# Substitutions in a minibinder against a bacterial four helix bundle protein

The surface at issue on this target, a bacterial four helix bundle protein, was almost entirely helical. It mixed aromatic and aliphatic side chains with many acidic and basic ones, and the binder meant to cover it was a minibinder of 77 residues.

Target sequence: MIKKYNDFRDMSVWQKAFALLRDVYKIIRLFPVEEKYALTDDLRRSANSCVHNIAEGFGRFEAKDKTRFYKISRGSAYEAISQILVAEAEKYTENEIAEDLISRYKEMIEELNALIRTLEK

Starting binder sequence: MLSPEERRAARRRRARRIARLVRALFRARGRDPDIDEAELEELVAEFVERRLSSGPRPAGNLDMADLFVEAYEARRR

Folding the sequences together gives this model.
């Protein structure tokens, strides 16, 4: 069930995470300066972690190593959702933008869950 | 692998999501045009299709919405 890829860029879940990262970079530019070393930095870090841990897992040979990194990516996706909810509550971003990002992070998490399940069999 | 029907549904869902973002951007800028939601969805869907045909990079929904708003406003100048 796991497709064999020559490049992590061909993985659907990596592509979703990368598209999300680009949108995160767009919205954090609009966050107020007092968040620069707080929410802005936290969300940037979480979104980057989602992308880079998928790539790291791709590069690992053993299934247990792969799942370790995919689980870190999944955890970072939940952190990103929590941070976007804060941004929405503080009105740093439009509700529709927050809802779009959260929905897409949930889709990414579903793909990671399926991937982890397959690897852990 | 998605069926042709599933791919069409996914494209429609994406177009609707992007159109909502476009409307939100128009409202935030105070220049919300008098276009109903069905018409906006159609315009956005056509824009996304053309953009993907000419430059197949992964792009977020917000990035695509920004590009649409810029193109839409430029046409009106």
């Amino acid at each position: 069930m796991i497709k064999k890829y020559n490049d992590f860029r061909d993985m659907s879940v990596w592509q979703k995470a990368f598209a999300l990262l680009r949108d995160v970079y767009k919205i954090i530019r609009l966050f107020p300066v007092e968040e620069k070393y707080a929410l802005t930095d936290d969300l940037r870090r979480s979104a980057n972690s989602c992308v880079h841990n998928i790539a790291e897992g791709f590069g690992r040979f053993e299934a247990k190593d792969k799942t370790r990194f995919y689980k870190i990516s999944r955890g970072s996706a939940y952190e990103a959702i929590s941070q976007i909810l804060v941004a929405e509550a503080e009105k740093y971003t439009e509700n529709e933008i927050a809802e779009d990002l959260i929905s897409r992070y949930k889709e990414m998490i579903e793909e990671l869950n399926a991937l982890i399940r397959t690897l852990e069999k | 692998m998605l069926s042709p029907e599933e791919r069409r549904a996914a494209r429609r869902r994406r177009a609707r999501r992007i159109a909502r973002l476009v409307r939100a951007l128009f409202r935030a800028r105070g220049r919300d045009p008098d276009i109903d939601e069905a018409e906006l969805e159609e315009l956005v869907a056509e824009f996304v299709e053309r953009r993907l045909s000419s430059g197949p990079r992964p792009a977020g929904n917000l990035d695509m919405a920004d590009l649409f708003v810029e193109a839409y406003e430029a046409r009106r100048r």

One stretch of the target contributed Trp14, Gln15, Phe18, Ala19, Arg22, Asp23, Lys26, Ile27 and Leu30 to this surface. Another contributed the loop residue Glu94 and the helical Glu96, Ile97, Asp100, Arg104 and Glu107.

Every structure and outcome here was computed, and none was tested by experiment. Each trial modified the best design so far, called the current lead. The starting design held that role first, although it could not be placed on the target with confidence.

## Trial 1: R17F, L21F and A59G

The binder with R17F and L21F in helix 1 and A59G in a loop ranked worse than the start. The substitutions added aromatic bulk and loop flexibility, but neither design had a reliable position on the target, so contacts could not explain the result.

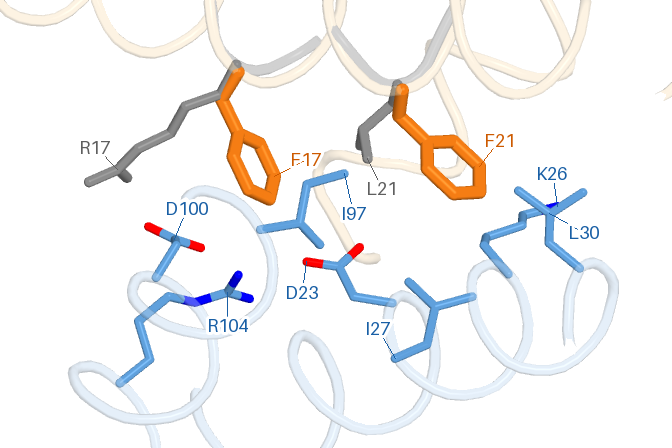
L21F and R17F near target Asp23, Lys26, Ile97 and Asp100, with the old binder laid onto the new pose, old side chains in gray, new ones in orange and target residues in blue. Throughout, dashed lines are the polar contacts of just the one model drawn; the description keeps to bonds found in a majority of the models.

## Trial 2: R20N and L62Q

The predicted effect of R20N in helix 1 with L62Q in helix 3 was negative. Neutral amides replaced a charged side chain and a hydrophobic one, and the binder's placement stayed uncertain.

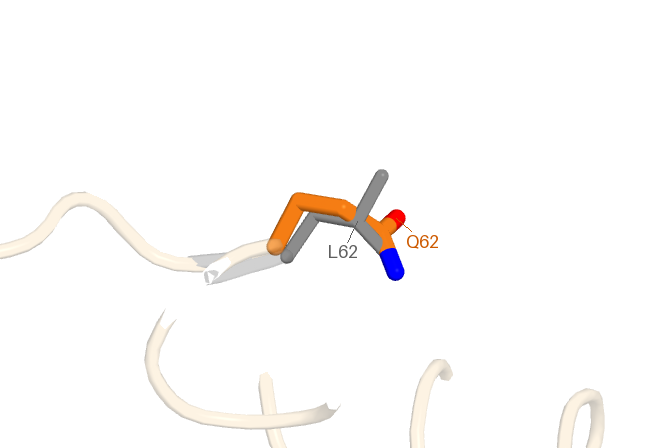
L62Q, with the old binder laid onto the new pose and no target residue near enough to draw.

## Trial 3: L21K, R27V and A28W

L21K, R27V and A28W, all in helix 1, were together disfavored by the calculation. They rearranged charge and hydrophobic bulk along the helix without yielding an interface reliable enough to interpret.

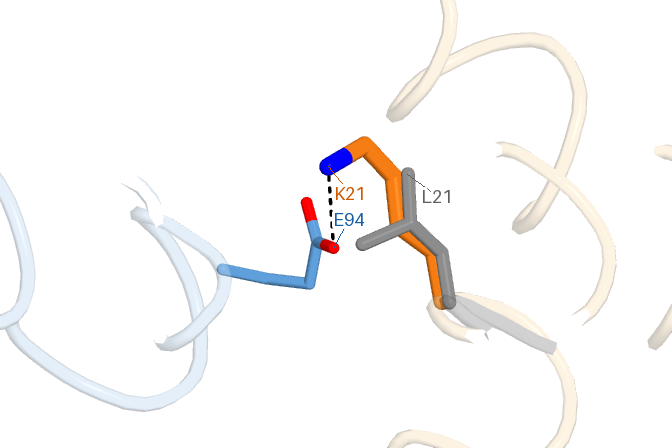
L21K and target Glu94, with the old binder laid onto the new pose.

## Trial 4: L21F

L21F alone was predicted to weaken binding. Exchanging this helix 1 leucine for an aromatic ring was thus unfavorable even without the other substitutions of trial 1, though no dependable contacts showed why.

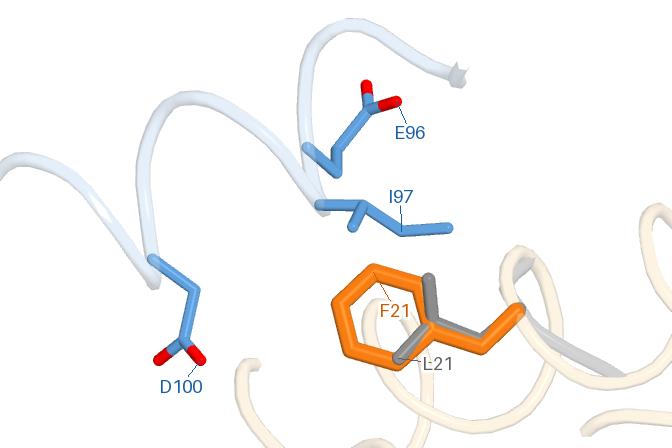
L21F near target Glu96, Ile97 and Asp100, with the old binder laid onto the new pose.

## Trial 5: A59N

A59N ranked worse than the starting design. A polar amide side chain replaced a methyl group in the loop, and the binder again found no convincing position.

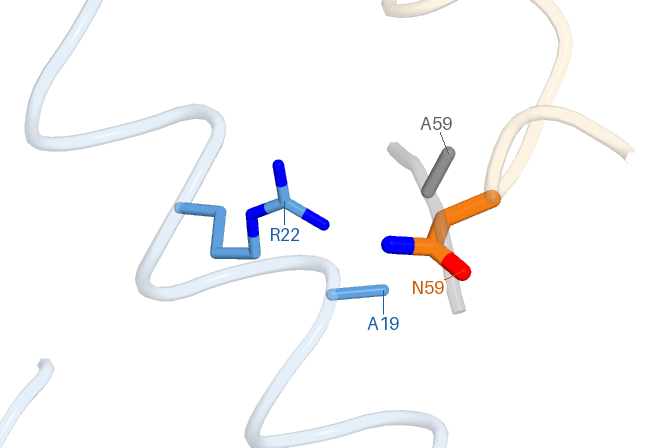
A59N beside target Ala19 and Arg22.

## Trial 6: R17Q, P58L and G60D

With R17Q in helix 1 and P58L and G60D in the loop, the design was expected to be a weaker binder. Replacing proline and glycine probably altered the shapes open to the loop, but the complex was too uncertain to reveal a cause.

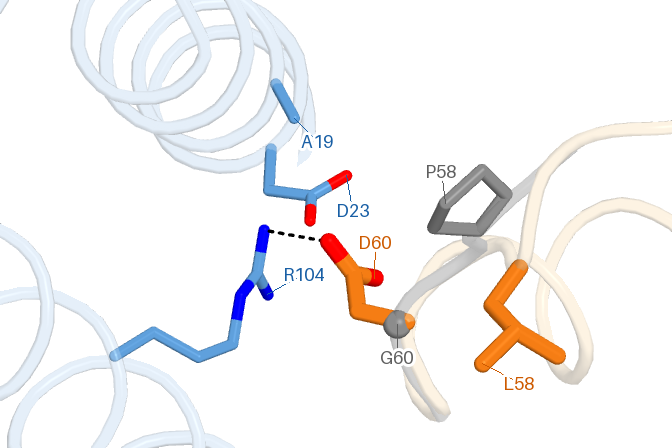
G60D and P58L near target Ala19, Asp23 and Arg104, with the old binder laid onto the new pose.

## Trial 7: P58N

P58N had a negative predicted effect. It traded a rigid, nonpolar loop residue for a polar one, with no trustworthy contacts before or after. The starting design remained the current lead.

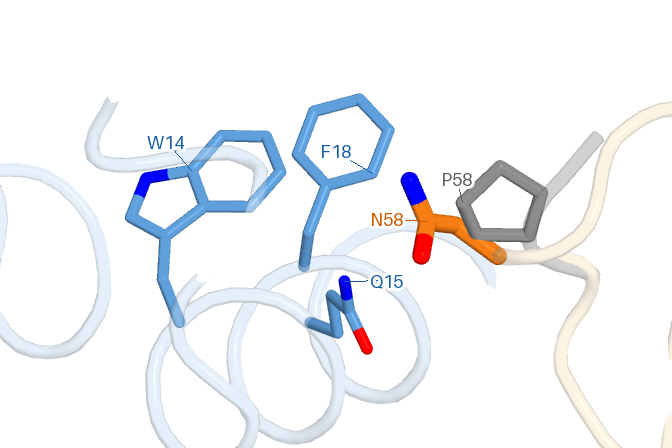
P58N beside target Trp14, Gln15 and Phe18.

## Trial 8: A28R

A28R, in helix 1, ranked far better than the start. The previously unsettled binder now took a defined position, in which its Arg28 formed a salt bridge with target Glu94. Alanine offered neither reach nor charge, so the long, positive arginine plausibly helped fix the helix against this acidic loop residue. As the only substitution, A28R accounted for the gain, and the variant became the current lead.

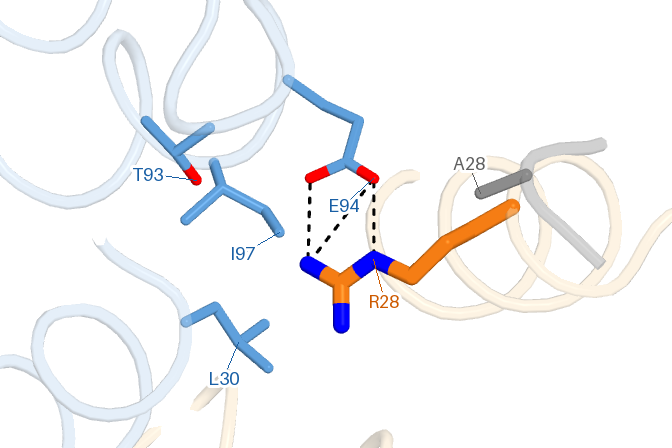
A28R among target Leu30, Thr93, Glu94 and Ile97.

## Trial 9: R28K and L62A

R28K with L62A was strongly disfavored by the calculation. In the current lead, binder Arg28 paired with target Glu94, while binder Leu62 in helix 3 lay against target Asp23, Lys26 and Ile97 and made a backbone hydrogen bond to Asp23. The variant could no longer be placed reliably.

Lysine kept the charge but lacked arginine's broad hydrogen-bonding group, and alanine removed most of leucine's packing surface. Either loss might have been responsible, and neither substitution was kept.

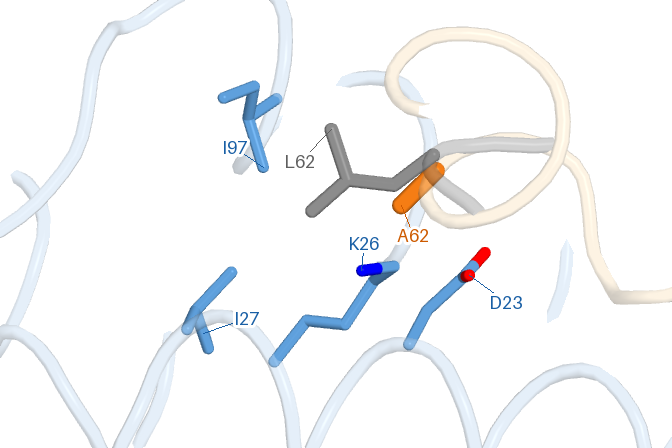
L62A near target Asp23, Lys26, Ile27 and Ile97, with the variant laid onto the earlier design's pose.

## Trial 10: P58I and D63E

P58I in the loop and D63E in helix 3 were together predicted to strengthen binding. Binder Pro58 had rested on target Gln15 and Phe18, with a backbone hydrogen bond to Arg22. Ile58 gave up that bond but extended the packing to target Trp14 and Ala19, a largely nonpolar patch suited to a branched hydrocarbon.

Binder Asp63 had formed salt bridges with target Arg22 and Lys26. Glu63 packed against both but bridged only to Arg22, and it kept a backbone hydrogen bond to target Asp23 while approaching that residue's like charge. Binder Ala24 also lost contact with target Glu94. Broader loop packing may have outweighed these costs, but the substitutions were not separated. Both were carried forward.

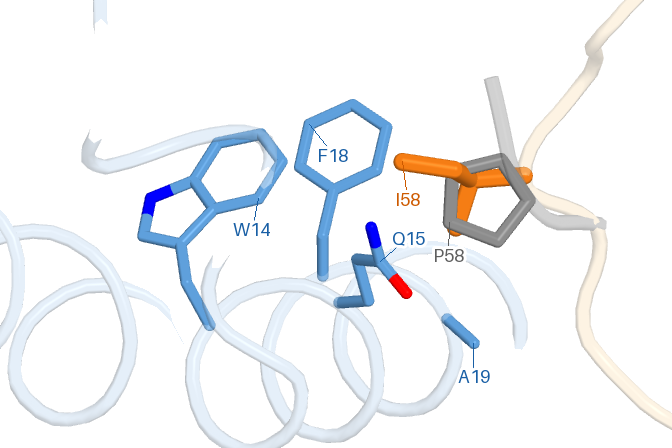
P58I against target Trp14, Gln15, Phe18 and Ala19.

## Trial 11: R57E

The predicted effect of R57E was strongly negative. Binder Arg57, in the loop, had made no lasting contact with the target, yet reversing its charge left the whole binder without a reliable placement. Direct contacts did not explain this, although loop shape or longer-range electrostatics might have mattered. Arg57 stayed.

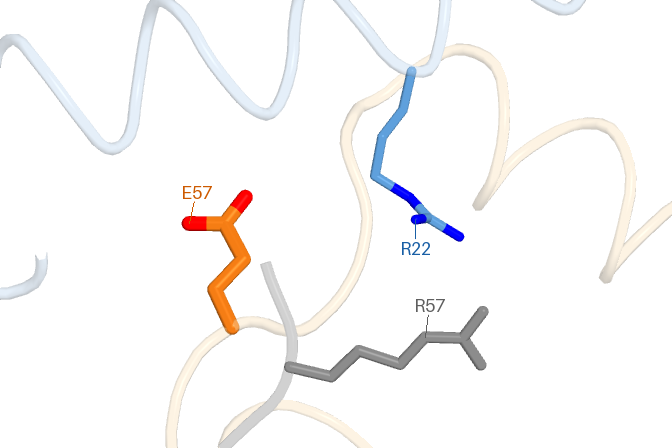
R57E and target Arg22, with the variant laid onto the earlier design's pose.

## Trial 12: L25I and R28L

L25I and R28L, both in helix 1, ranked far worse than the current lead. Binder Leu25 had only grazed target Ile97, and Ile25 made no consistent contact. Binder Leu28 merely brushed target Glu94, where arginine had formed a salt bridge. Losing that charge pair was the likelier cause, in agreement with trial 8, though isoleucine's lower preference for helices might have contributed. The variant was discarded.

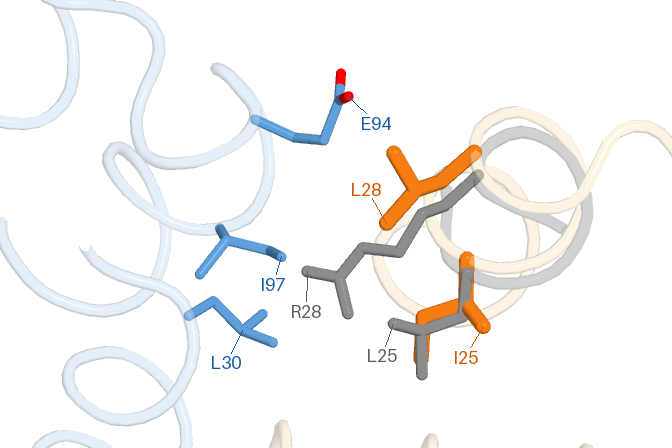
R28L and L25I near target Leu30, Glu94 and Ile97.

## Trial 13: F26Y, A59V and N61D

F26Y in helix 1, A59V in the loop and N61D in helix 3 were together favored by the calculation. Binder position 26 had no consistent target contact in either form, and Val59 skimmed target Ala19 just as alanine had.

Binder Asp61 retained asparagine's packing against target Asp100 and Arg104 and its backbone hydrogen bond to Asp23. It gained a salt bridge with Arg104, while a hydrogen bond to Asp100 gave way to a close approach of like charges. Meanwhile, binder Arg17 switched its salt bridge from target Glu107 to Asp100 and came near the positive Arg104.

The binder thus set an acid and a base opposite a base and an acid, which plausibly outweighed the repulsions. No substitution was isolated, and all three entered the current lead.

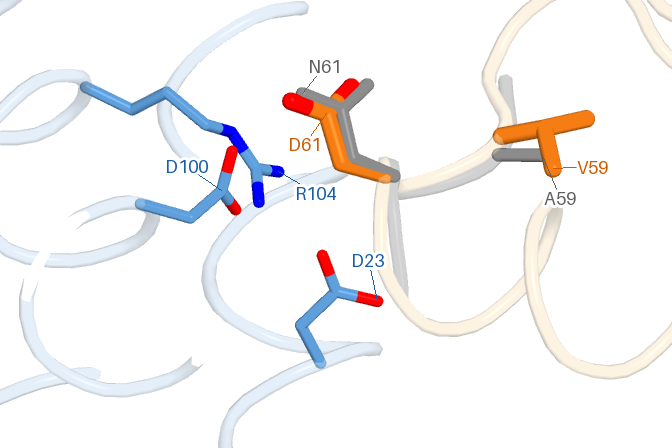
N61D and A59V, with target Asp23, Asp100 and Arg104.

## Trial 14: L21I, A24G and E63H

The variant with L21I, A24G and E63H was expected to be a much weaker binder. In helix 1, binder Leu21 had covered target Glu96, Ile97 and Asp100, whereas Ile21 reached only Asp100. Binder Ala24 lay against target Glu94 and Glu96 in the current lead, but Gly24 scarcely met Glu96. In helix 3, His63 kept only the packing on target Lys26, losing the Arg22 salt bridge and the Asp23 hydrogen bond.

Elsewhere, binder Asp66 stopped packing against target Lys26. Binder Arg13 gained a salt bridge with target Glu107, and binder Arg17 settled against target Asp100 and Arg104, but these gains apparently could not offset losses along both helices. The current lead was unchanged.

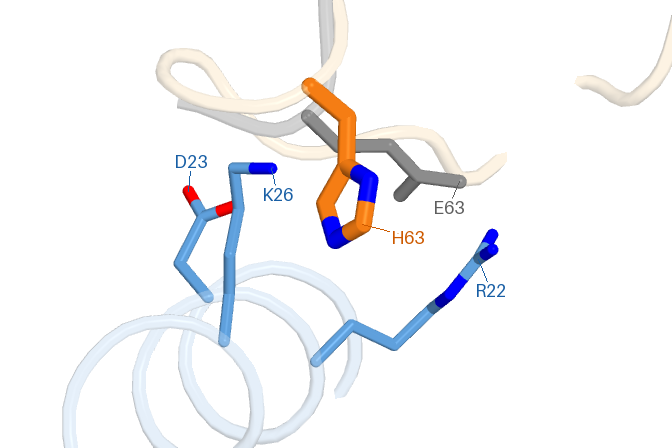
E63H beside target Arg22, Asp23 and Lys26.

## Trial 15: R17L, L21M and D61E

R17L, L21M and D61E were predicted to weaken binding greatly. Binder Arg17 and Asp61 had paired with target Asp100 and Arg104, respectively, and binder Leu21 had packed around target Ile97. The variant had no dependable position from which to read new contacts. Leucine could not supply arginine's charge, and methionine or the longer glutamate may have fitted poorly, but their separate effects were unknown. None was retained.

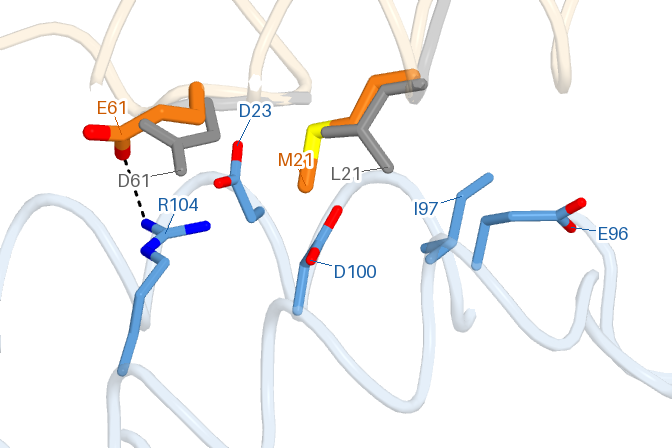
D61E and L21M near target Asp23, Glu96, Ile97, Asp100 and Arg104.

## Trial 16: D66M and E73D

D66M and E73D, both in helix 3, ranked worse than the current lead. Binder Met66 still lay against target Lys26 but lacked aspartate's salt bridge to it. Binder position 73 made no regular target contact before or after, and binder Arg57 came close to the like charge of target Arg22. Poorer charge matching was a reasonable, unproven explanation, and the pair was dropped.

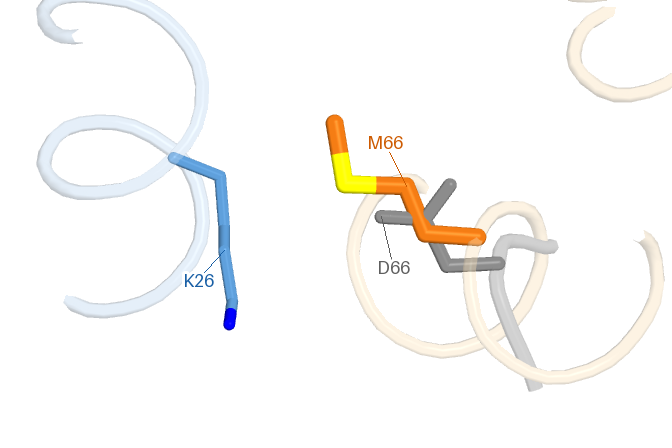
D66M beside target Lys26.

## The resulting design

The best design overall came from trial 13 and carried F26Y, A28R, P58I, A59V, N61D and D63E. It ranked far better than the start, and its interface was predicted with confidence.

Final binder sequence: MLSPEERRAARRRRARRIARLVRALYRRRGRDPDIDEAELEELVAEFVERRLSSGPRIVGDLEMADLFVEAYEARRR

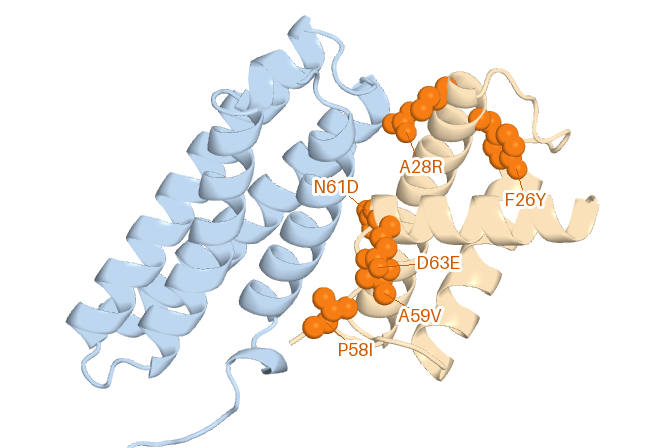
The whole final complex, with the target in pale blue, the binder in pale orange and side chains that differ from the start as orange spheres.

## What the predictions favored

On binder helix 1, the predictions favored arginines facing target acids: Arg28 with Glu94, Arg27 with Glu96 and Arg17 with Asp100. Arg28 had the clearest support, since its benefit was seen alone. Among these charges, binder Leu21 and Ala24 supplied nonpolar packing. In the loop, hydrophobic Ile58 suited the target's Trp14 and Phe18 patch.

On helix 3, they favored acids facing target bases: Asp61 with Arg104, Glu63 with Arg22 and Asp66 with Lys26. Binder Leu62 added hydrophobic bulk against target Lys26 and Ile97, and binder positions 61 to 63 made backbone hydrogen bonds to target Asp23.

The calculation disfavored variants that removed these charge pairs or trimmed the packing side chains. Even conservative exchanges such as R28K, L21I and D61E appeared in much worse designs, although always alongside other substitutions. It also strongly disfavored charge reversal at binder Arg57, so a lack of direct contact did not make a position safe to change.